The target is an ASCH domain-containing protein from Candidatus Yanofskybacteria, possibly a single domain of it. Its binding site spans strands, loops and a helical stretch, with basic side chains around hydrophobic ones. The binder is an antibody Fv, numbered sequentially along each chain.

Target sequence: MANKTLILRFCSRDRKNFLEVKRGEKWVETRAAIERYAQIKKGDKLIFVCGRERLSKVVKRVAIHKSIQALFKKYKIKDVMPWVKTLTEVRNAYHSYSGYDAKIKKLGLIAWELK

Starting binder: VH: DVQLQESGPSLVKPSQTLSLTCSVTGDSISSGFWSWIRKFPGNRLEYMGYVGENDDTGYNPSLKSRISITRDTSKNQYYLDLNSVTTEDTATYYCANDDFDYWGQGTLVTVSA VL: DIVLTQSPATLSVTPGNSVSLSCRASQSIDTELHWYQQKSHESPRLLIKAASTLLSGIPSRFSGSGSGTDFTLSINSVETEDFGMYFCQQVDLLPFTFGGGTKLEIK

The predicted pose of the binder on its target:
Amino acid sequence: MANKTLILRFCSRDRKNFLEVKRGEKWVETRAAIERYAQIKKGDKLIFVCGRERLSKVVKRVAIHKSIQALFKKYKIKDVMPWVKTLTEVRNAYHSYSGYDAKIKKLGLIAWELK
Amino acid sequence: DVQLQESGPSLVKPSQTLSLTCSVTGDSISSGFWSWIRKFPGNRLEYMGYVGENDDTGYNPSLKSRISITRDTSKNQYYLDLNSVTTEDTATYYCANDDFDYWGQGTLVTVSA
Amino acid sequence: DIVLTQSPATLSVTPGNSVSLSCRASQSIDTELHWYQQKSHESPRLLIKAASTLLSGIPSRFSGSGSGTDFTLSINSVETEDFGMYFCQQVDLLPFTFGGGTKLEIK
Repeated sequence: MANKTLILRFCSRDRKNFLEVKRGEKWVETRAAIERYAQIKKGDKLIFVCGRERLSKVVKRVAIHKSIQALFKKYKIKDVMPWVKTLTEVRNAYHSYSGYDAKIKKLGLIAWELK
Repeated sequence: DVQLQESGPSLVKPSQTLSLTCSVTGDSISSGFWSWIRKFPGNRLEYMGYVGENDDTGYNPSLKSRISITRDTSKNQYYLDLNSVTTEDTATYYCANDDFDYWGQGTLVTVSA
Repeated sequence: DIVLTQSPATLSVTPGNSVSLSCRASQSIDTELHWYQQKSHESPRLLIKAASTLLSGIPSRFSGSGSGTDFTLSINSVETEDFGMYFCQQVDLLPFTFGGGTKLEIK
């Protein structure tokens, strides 16, 4: 069985998030658990792309959480979003992505541990 | 202006190792990912793999353990080694950058006894 | 592996007419799809990246659309230099597979 390698491309607006993964500050990556992301299992590789920079990380653990609240029962905010301090700011960040509230309610949040 | 150029033998015998070099000018291979692709007779394209920063590699599972992609940043070159070739490995081999906007001209490699 | 199915396999067109080429992915790849032109004895030429982004220097008669699994390359008012092979490539999940191609030829 061959491990999967998925490419996660960041636009320039999201470069801060890319750098936080690179520095190890953000060690939990999350997405709404759509099919494209739900296929990724423990041992699979994620390649983070920002401009000309590429960063490879192996997924150490994966789980789907039913809600933002459930996710943050397991993880500290700084491990997922080092630039925010409060759960209200977390909700605002997820809301800023088109359609994410509905996707999270329907599918949950997948969390990938990168270390 | 970025240029990639493949070099190596045009004829390889079955069971031998196919070894190709991609020489890059106009950009540094020390960053980004650098790819090998081949085109079979009959116009089928196959992505083979890449080498990138910190010598990270990712290979097409169809090539299993036969493939090795390496680099030498001091020469600004990267390499393809394909072991135990058969006539099914006859193809035009291309190198390309990670955005796929720059390709080499391609080199035909024939595997024949 | 993600399979890309291109249709039609061959498309015959009189210059000046418009055409659409299809690429269908076996699973969602969001917009992570590239389109190429390849003429005889040449390297592939990237036309469109990320489903719809036209590369600098590519004529504006080329356009791309689609997301998820269904993608289209459109050529408005085909010119004689447009004849050749067209390939799609997904760049979402390794290996970055290619479609089987559509041959665009003069009618």

All structures and binding effects here are computed, not measured.

At the start, the heavy chain faces target K45, I47, R52, R54 and S56. The light chain meets target R9, R36 and Q39, and its CDR-L3 lies along the strand carrying T5, L6 and I7. Each candidate is compared with the parent sequence, the best design so far.

We begin with heavy-chain F33->V in CDR-H1, where the ring rests against target I47 and R54. In predicted binding, the advantage goes to the parent sequence. Valine keeps R54 but misses I47, and light-chain L93 loses target Q39. Its branched shape may fit poorly, though the contacts do not settle the cause.

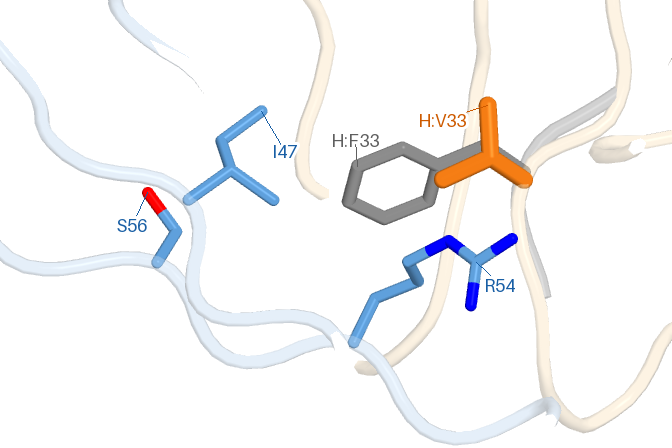
Heavy-chain F33->V near target I47, R54 and S56, with the old side chain gray, the new one orange and target residues blue. Each close-up shows one of several predicted models, with close polar atoms joined by dashes; the text follows the consensus of the predictions, so the two can differ.

Heavy-chain F33->M + D56->F replaces the same ring along with a CDR-H2 aspartate that forms a salt bridge to target K45 and a hydrogen bond to S56. With these edits, the binder is predicted to hold the target much less firmly. No reliable placement emerges. Phenylalanine cannot replace those polar bonds, a plausible cost, but either edit could be responsible.

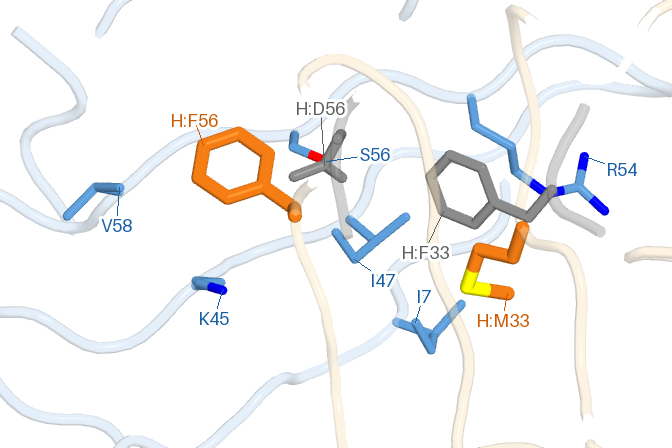
Heavy-chain F33->M + D56->F near target K45, I47, R54 and S56.

Next comes heavy-chain S31->R + light-chain E32->Q. The CDR-H1 serine grazes target R52, while the CDR-L1 glutamate lies against target R9 in a salt bridge. The pair seems, in the prediction, to favor complex formation, and both edits enter the parent sequence. The new arginine finds no lasting partner, and glutamine stays against R9 with a hydrogen bond. A neutral partner may suffice there, although this candidate cannot divide the credit.

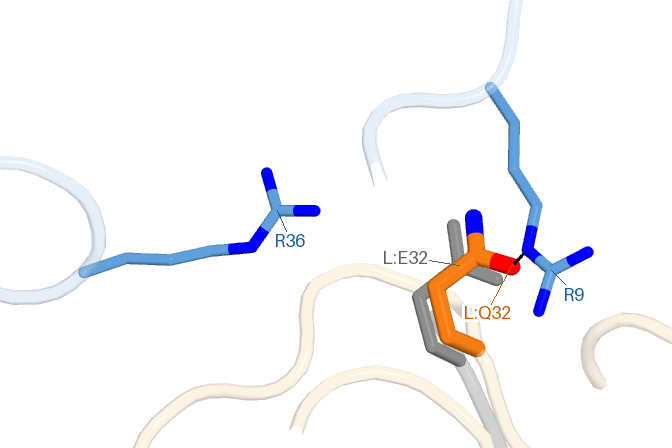
Light-chain E32->Q beside target R9 and R36.

Heavy-chain F33->S + light-chain L94->D removes the ring beside target I47 and R54, and a CDR-L3 leucine that contacts target T5 through side chain and backbone. The combination is predicted to reduce affinity. The binder sits differently, with serine against target R9 and aspartate disengaged. Losing hydrophobic surface in both chains may undermine the original arrangement.

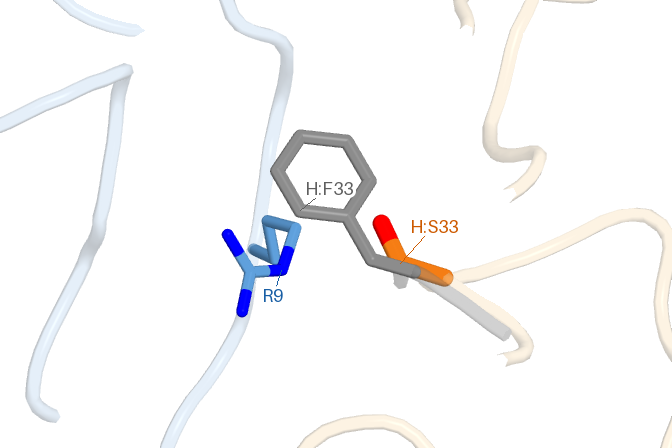
Heavy-chain F33->S near target R9, with the old binder laid onto the new pose.

Consider light-chain D30->E + F96->K. The CDR-L1 aspartate pairs with target R36, and the CDR-L3 ring covers target I7. This candidate's modelled grip is looser than before. Glutamate keeps R36 and adds a hydrogen bond to target Y37, while lysine touches I7 but brings positive charge near R9. The binder shifts, losing links to target A2, Q39 and R52. Repulsion is a likely contributor.

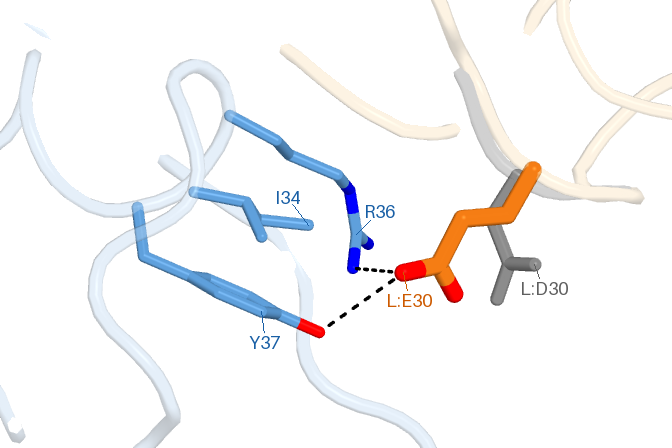
Light-chain D30->E near target I34, R36 and Y37.

Heavy-chain D27->G removes a CDR-H1 side chain that forms a salt bridge with target R52. Predicted binding favors the parent sequence. Glycine makes no stable contact, and although heavy-chain D99 picks up R52, that apparently does not compensate. Glycine may also loosen the loop.

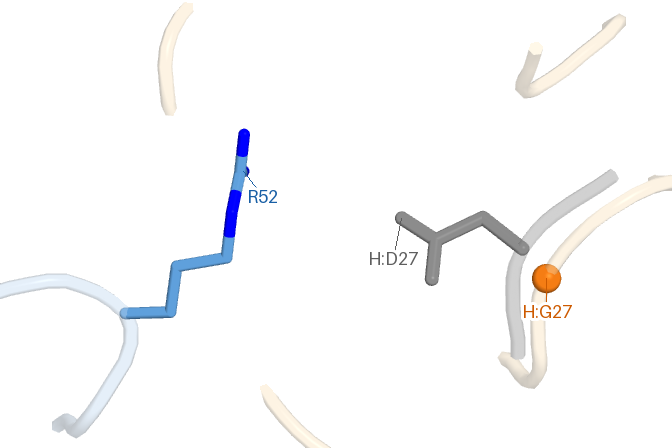
Heavy-chain D27->G beside target R52.

Light-chain L93->F alters a CDR-L3 leucine lying against target L6 and Q39. The binder is now predicted to hold the target more firmly, and the edit is carried forward. Phenylalanine has the same partners, so its broader, flatter surface probably fills the space between strand and helix better.

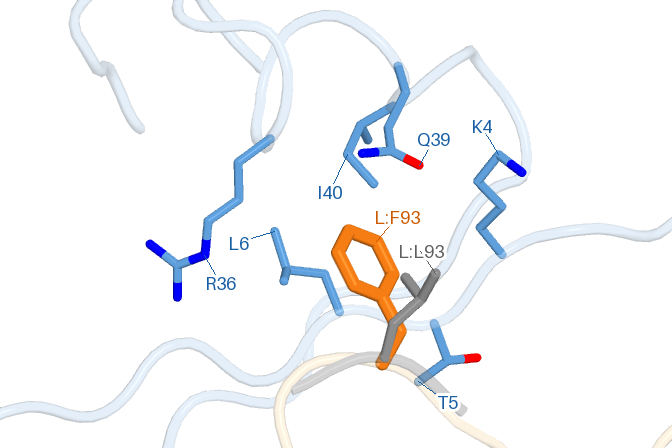
Light-chain L93->F among target L6, R36, Q39 and I40.

In heavy-chain G58->D + light-chain S28->D, the CDR-H2 glycine has no steady partner and the CDR-L1 serine only brushes target R36. The prediction suggests that the pair favors complex formation, and both edits are kept. Heavy-chain D58 gains a hydrogen bond to target T5 and a salt bridge to K45, while heavy-chain Y50 and T57 give up their bonds to K45. Light-chain D28 settles against R36, and light-chain L94 reaches target I7. Added negative charge plausibly suits these basic patches, though neither edit is tested alone.

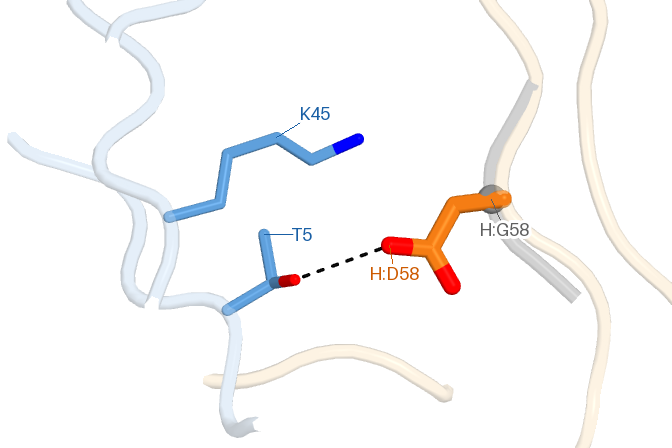
Heavy-chain G58->D beside target T5 and K45.

Light-chain D28->Y + V91->E changes that aspartate beside target R36 and a CDR-L3 valine that leans on target R9 and bonds to it through the backbone. These edits are predicted to reduce affinity sharply. Tyrosine still touches R36, and glutamate adds a salt bridge to R9, but light-chain Q32 no longer nestles against that arginine. The new charge pair may not repay the disturbed packing or the charge removed near R36.

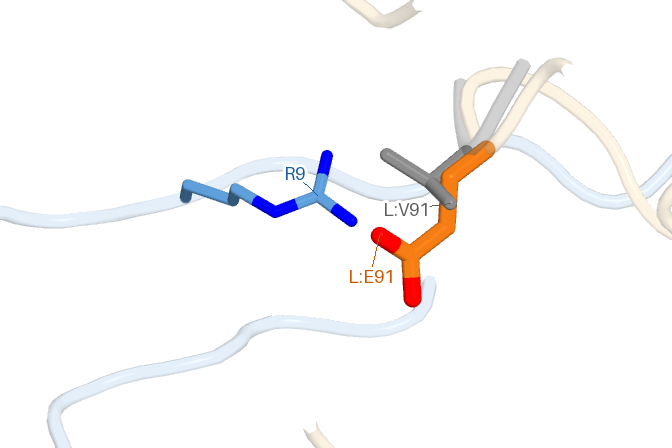
Light-chain V91->E beside target R9.

Take light-chain Q32->D + F93->N. The glutamine hydrogen-bonds to target R9, and the ring now contacts target L6, Q39 and I40. The predicted grip is far looser than before, and the binder has no dependable position. Shorter polar side chains probably cannot cover the same surface, particularly at L6 and I40.

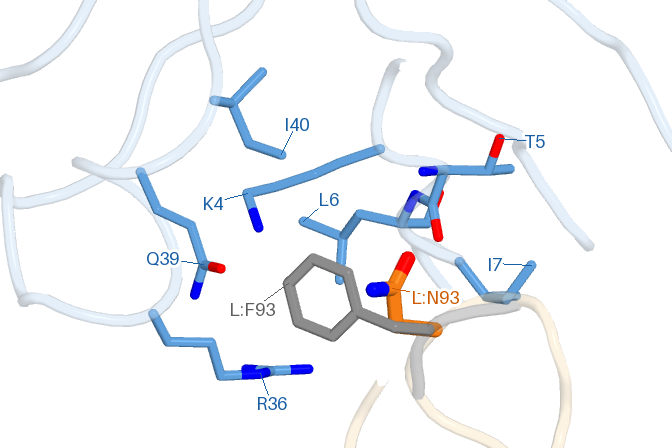
Light-chain F93->N near target L6, Q39 and I40, with the variant laid onto the earlier design's pose.

Light-chain Q32->E + D92->W changes the same partner of target R9, plus a CDR-L3 aspartate that pairs with target R36 and bonds backbone to backbone with I7. The parent sequence has a large advantage in predicted binding. The candidate's placement is too uncertain to read contacts from. Tryptophan cannot form the salt bridge and may crowd the strand, though the glutamate could also contribute.

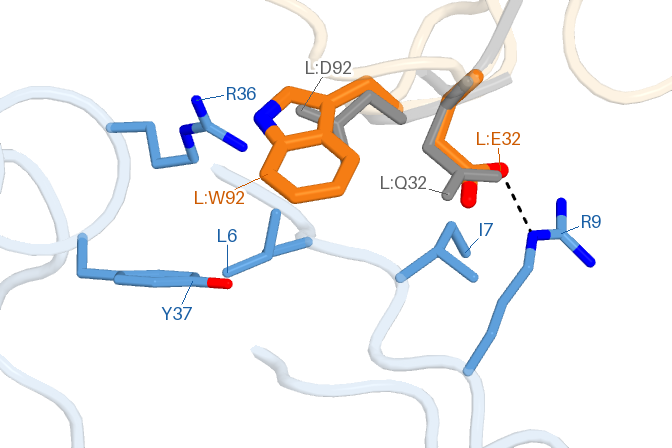
Light-chain D92->W + Q32->E near target I7, R9 and R36.

Light-chain D92->S + F93->Y edits the aspartate paired with target R36 and the ring against target L6, Q39 and I40. The modelled binder holds the target far less firmly. Serine keeps the backbone bond to I7 but offers R36 only a hydrogen bond. Tyrosine retains L6 and turns to R36, bonding to its backbone and leaving Q39 and I40. Light-chain D30 also loses its salt bridge to R36, suggesting that hydrogen bonds are poor substitutes for charge pairing here.

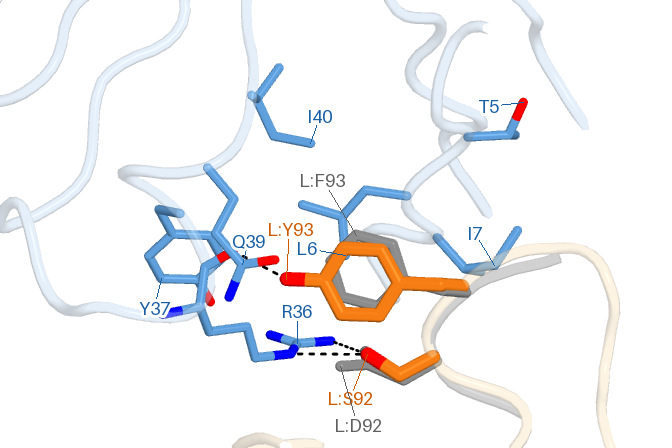
Light-chain F93->Y + D92->S near target L6, I7, R36, Q39 and I40.

Light-chain F93->L returns leucine to the position touching target L6, Q39 and I40. By prediction, this seems to disfavor complex formation. Leucine reaches only L6, and heavy-chain F33 loses target I47, although light-chain Q27 regains a hydrogen bond to Q39. This supports the idea that the ring fills the space better.

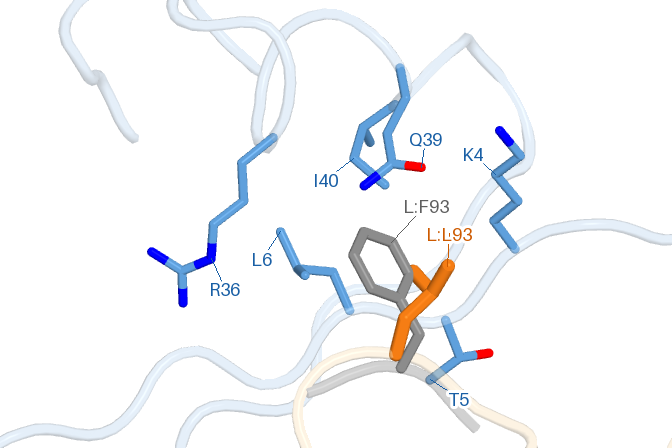
Light-chain F93->L among target L6, Q39 and I40.

Heavy-chain G32->S + E53->D changes a CDR-H1 glycine that skims target R52 and R54, and a CDR-H2 glutamate that skims R54. The pair is predicted to roughly preserve affinity, and the parent sequence stays. Serine gains a hydrogen bond to R52, while aspartate remains peripheral. An exposed bond may add little because water already serves those groups.

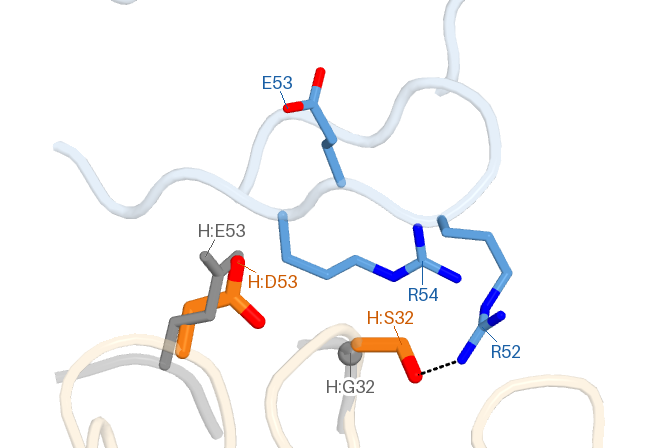
Heavy-chain G32->S + E53->D near target R52, E53 and R54.

Light-chain Q32->E + F93->L restores the starting residues at the positions facing target R9 and target L6, Q39 and I40. The computed grip is much looser than before. Glutamate recovers its salt bridge, leucine touches L6 and Q39, and contacts from heavy-chain D56 to target S56 and light-chain D28 to target R36 disappear. Since the leucine edit alone costs less, glutamine appears the better partner for R9, perhaps because a neutral group sheds water more easily.

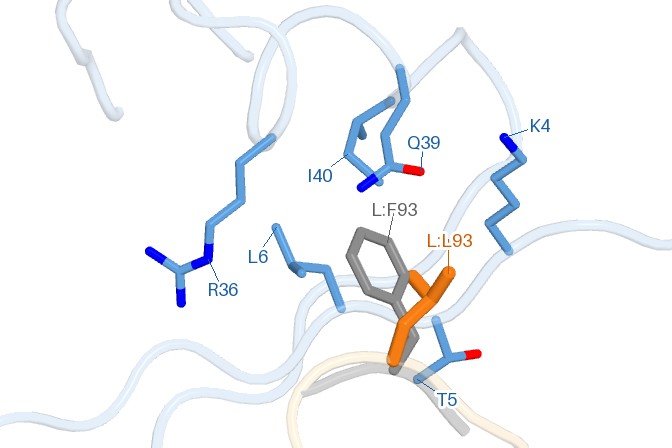
Light-chain F93->L near target L6, Q39 and I40.

Heavy-chain D98->G removes a CDR-H3 salt bridge to target R54. In predicted binding, the result is about a tie, so the edit is not kept. Glycine has no lasting contact, and light-chain Q32 rests less closely on target R9. Neighboring heavy-chain D99 also pairs with R54, which may make this aspartate dispensable.

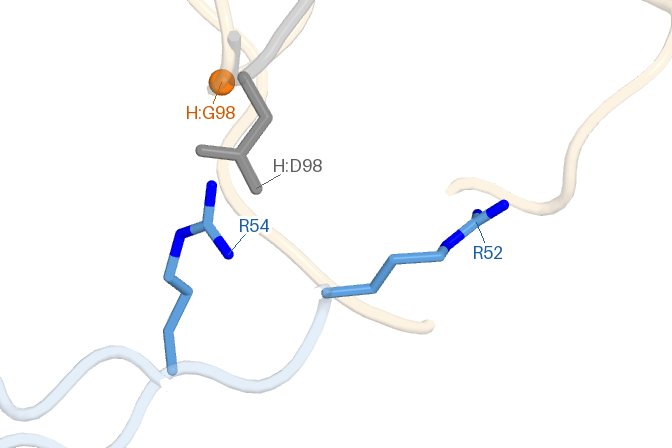
Heavy-chain D98->G near target R52 and R54.

Heavy-chain F33->A trims away the ring against target I47 and R54. The binder is predicted to hold the target about as firmly, and the parent sequence stands. Alanine touches only R54, heavy-chain D98 gains a salt bridge to target R52, and heavy-chain D99 loses its bridge to R54. Lost I47 contact therefore cannot by itself explain the valine result, which also comes from a different parent.

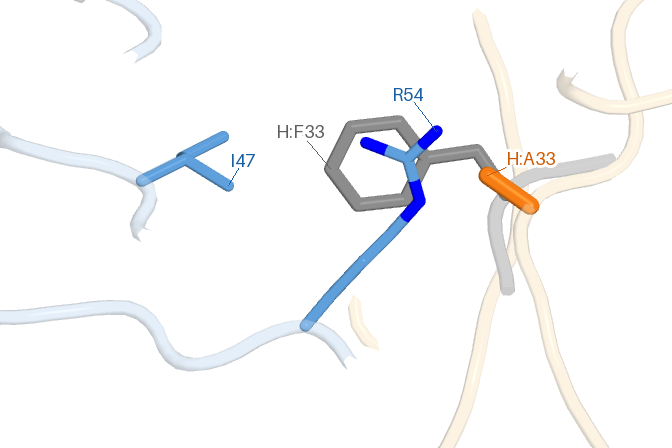
Heavy-chain F33->A beside target I47 and R54.

Light-chain Q27->T shortens a CDR-L1 residue that now only brushes target Q39. Relative to the parent sequence, the edit seems to disfavor formation of the modelled complex. Threonine makes glancing contact with target E35 and Q39, which does little to explain the decline.

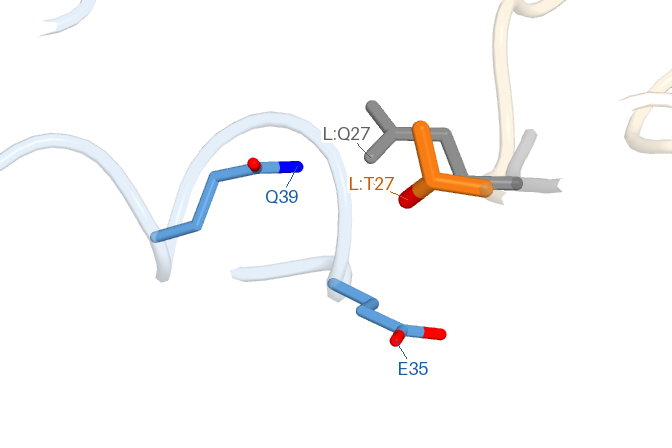
Light-chain Q27->T near target E35 and Q39.

The best design carries heavy-chain S31->R + G58->D and light-chain S28->D + E32->Q + L93->F. Its predicted binding is far better than that of the start, and its interface is modelled with confidence.

Final binder: VH: DVQLQESGPSLVKPSQTLSLTCSVTGDSISRGFWSWIRKFPGNRLEYMGYVGENDDTDYNPSLKSRISITRDTSKNQYYLDLNSVTTEDTATYYCANDDFDYWGQGTLVTVSA VL: DIVLTQSPATLSVTPGNSVSLSCRASQDIDTQLHWYQQKSHESPRLLIKAASTLLSGIPSRFSGSGSGTDFTLSINSVETEDFGMYFCQQVDFLPFTFGGGTKLEIK

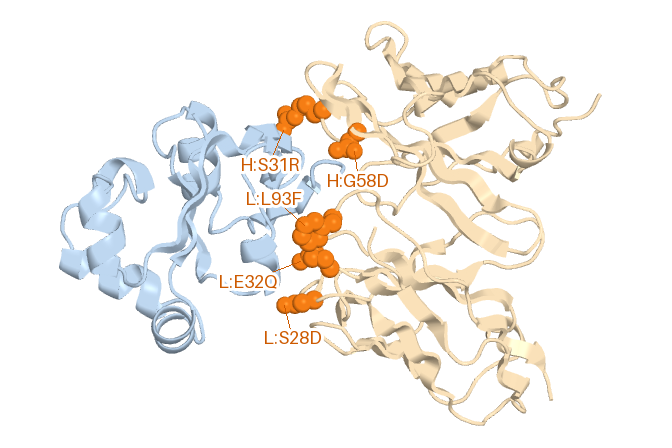
The final complex, with the target pale blue, the binder pale orange and side chains that differ from the start as orange spheres.

For this target, the predictions favor a hydrophobic CDR-L3 contact flanked by well-placed acids. Light-chain D92 and L94 bond to the backbone of target I7 and T5, light-chain L94 and F96 cover I7, and phenylalanine outperforms leucine at light-chain position 93, beside target L6, Q39 and I40. The favored design meets target R36 with light-chain D28, D30 and D92, target K45 with heavy-chain D58, target S56 with heavy-chain D56, and target R52 with heavy-chain D27. Target R9 appears to prefer neutral company from light-chain Q32 and V91, and light-chain position 27 does better with glutamine than threonine.

Near target R54 there is more freedom, since heavy-chain position 98 tolerates glycine and position 33 tolerates alanine, although valine fares worse. Largely on the evidence of paired edits, the predictions argue against stripping acids from around R36, adding either charge beside R9, or making the hydrophobic CDR-L3 residues polar.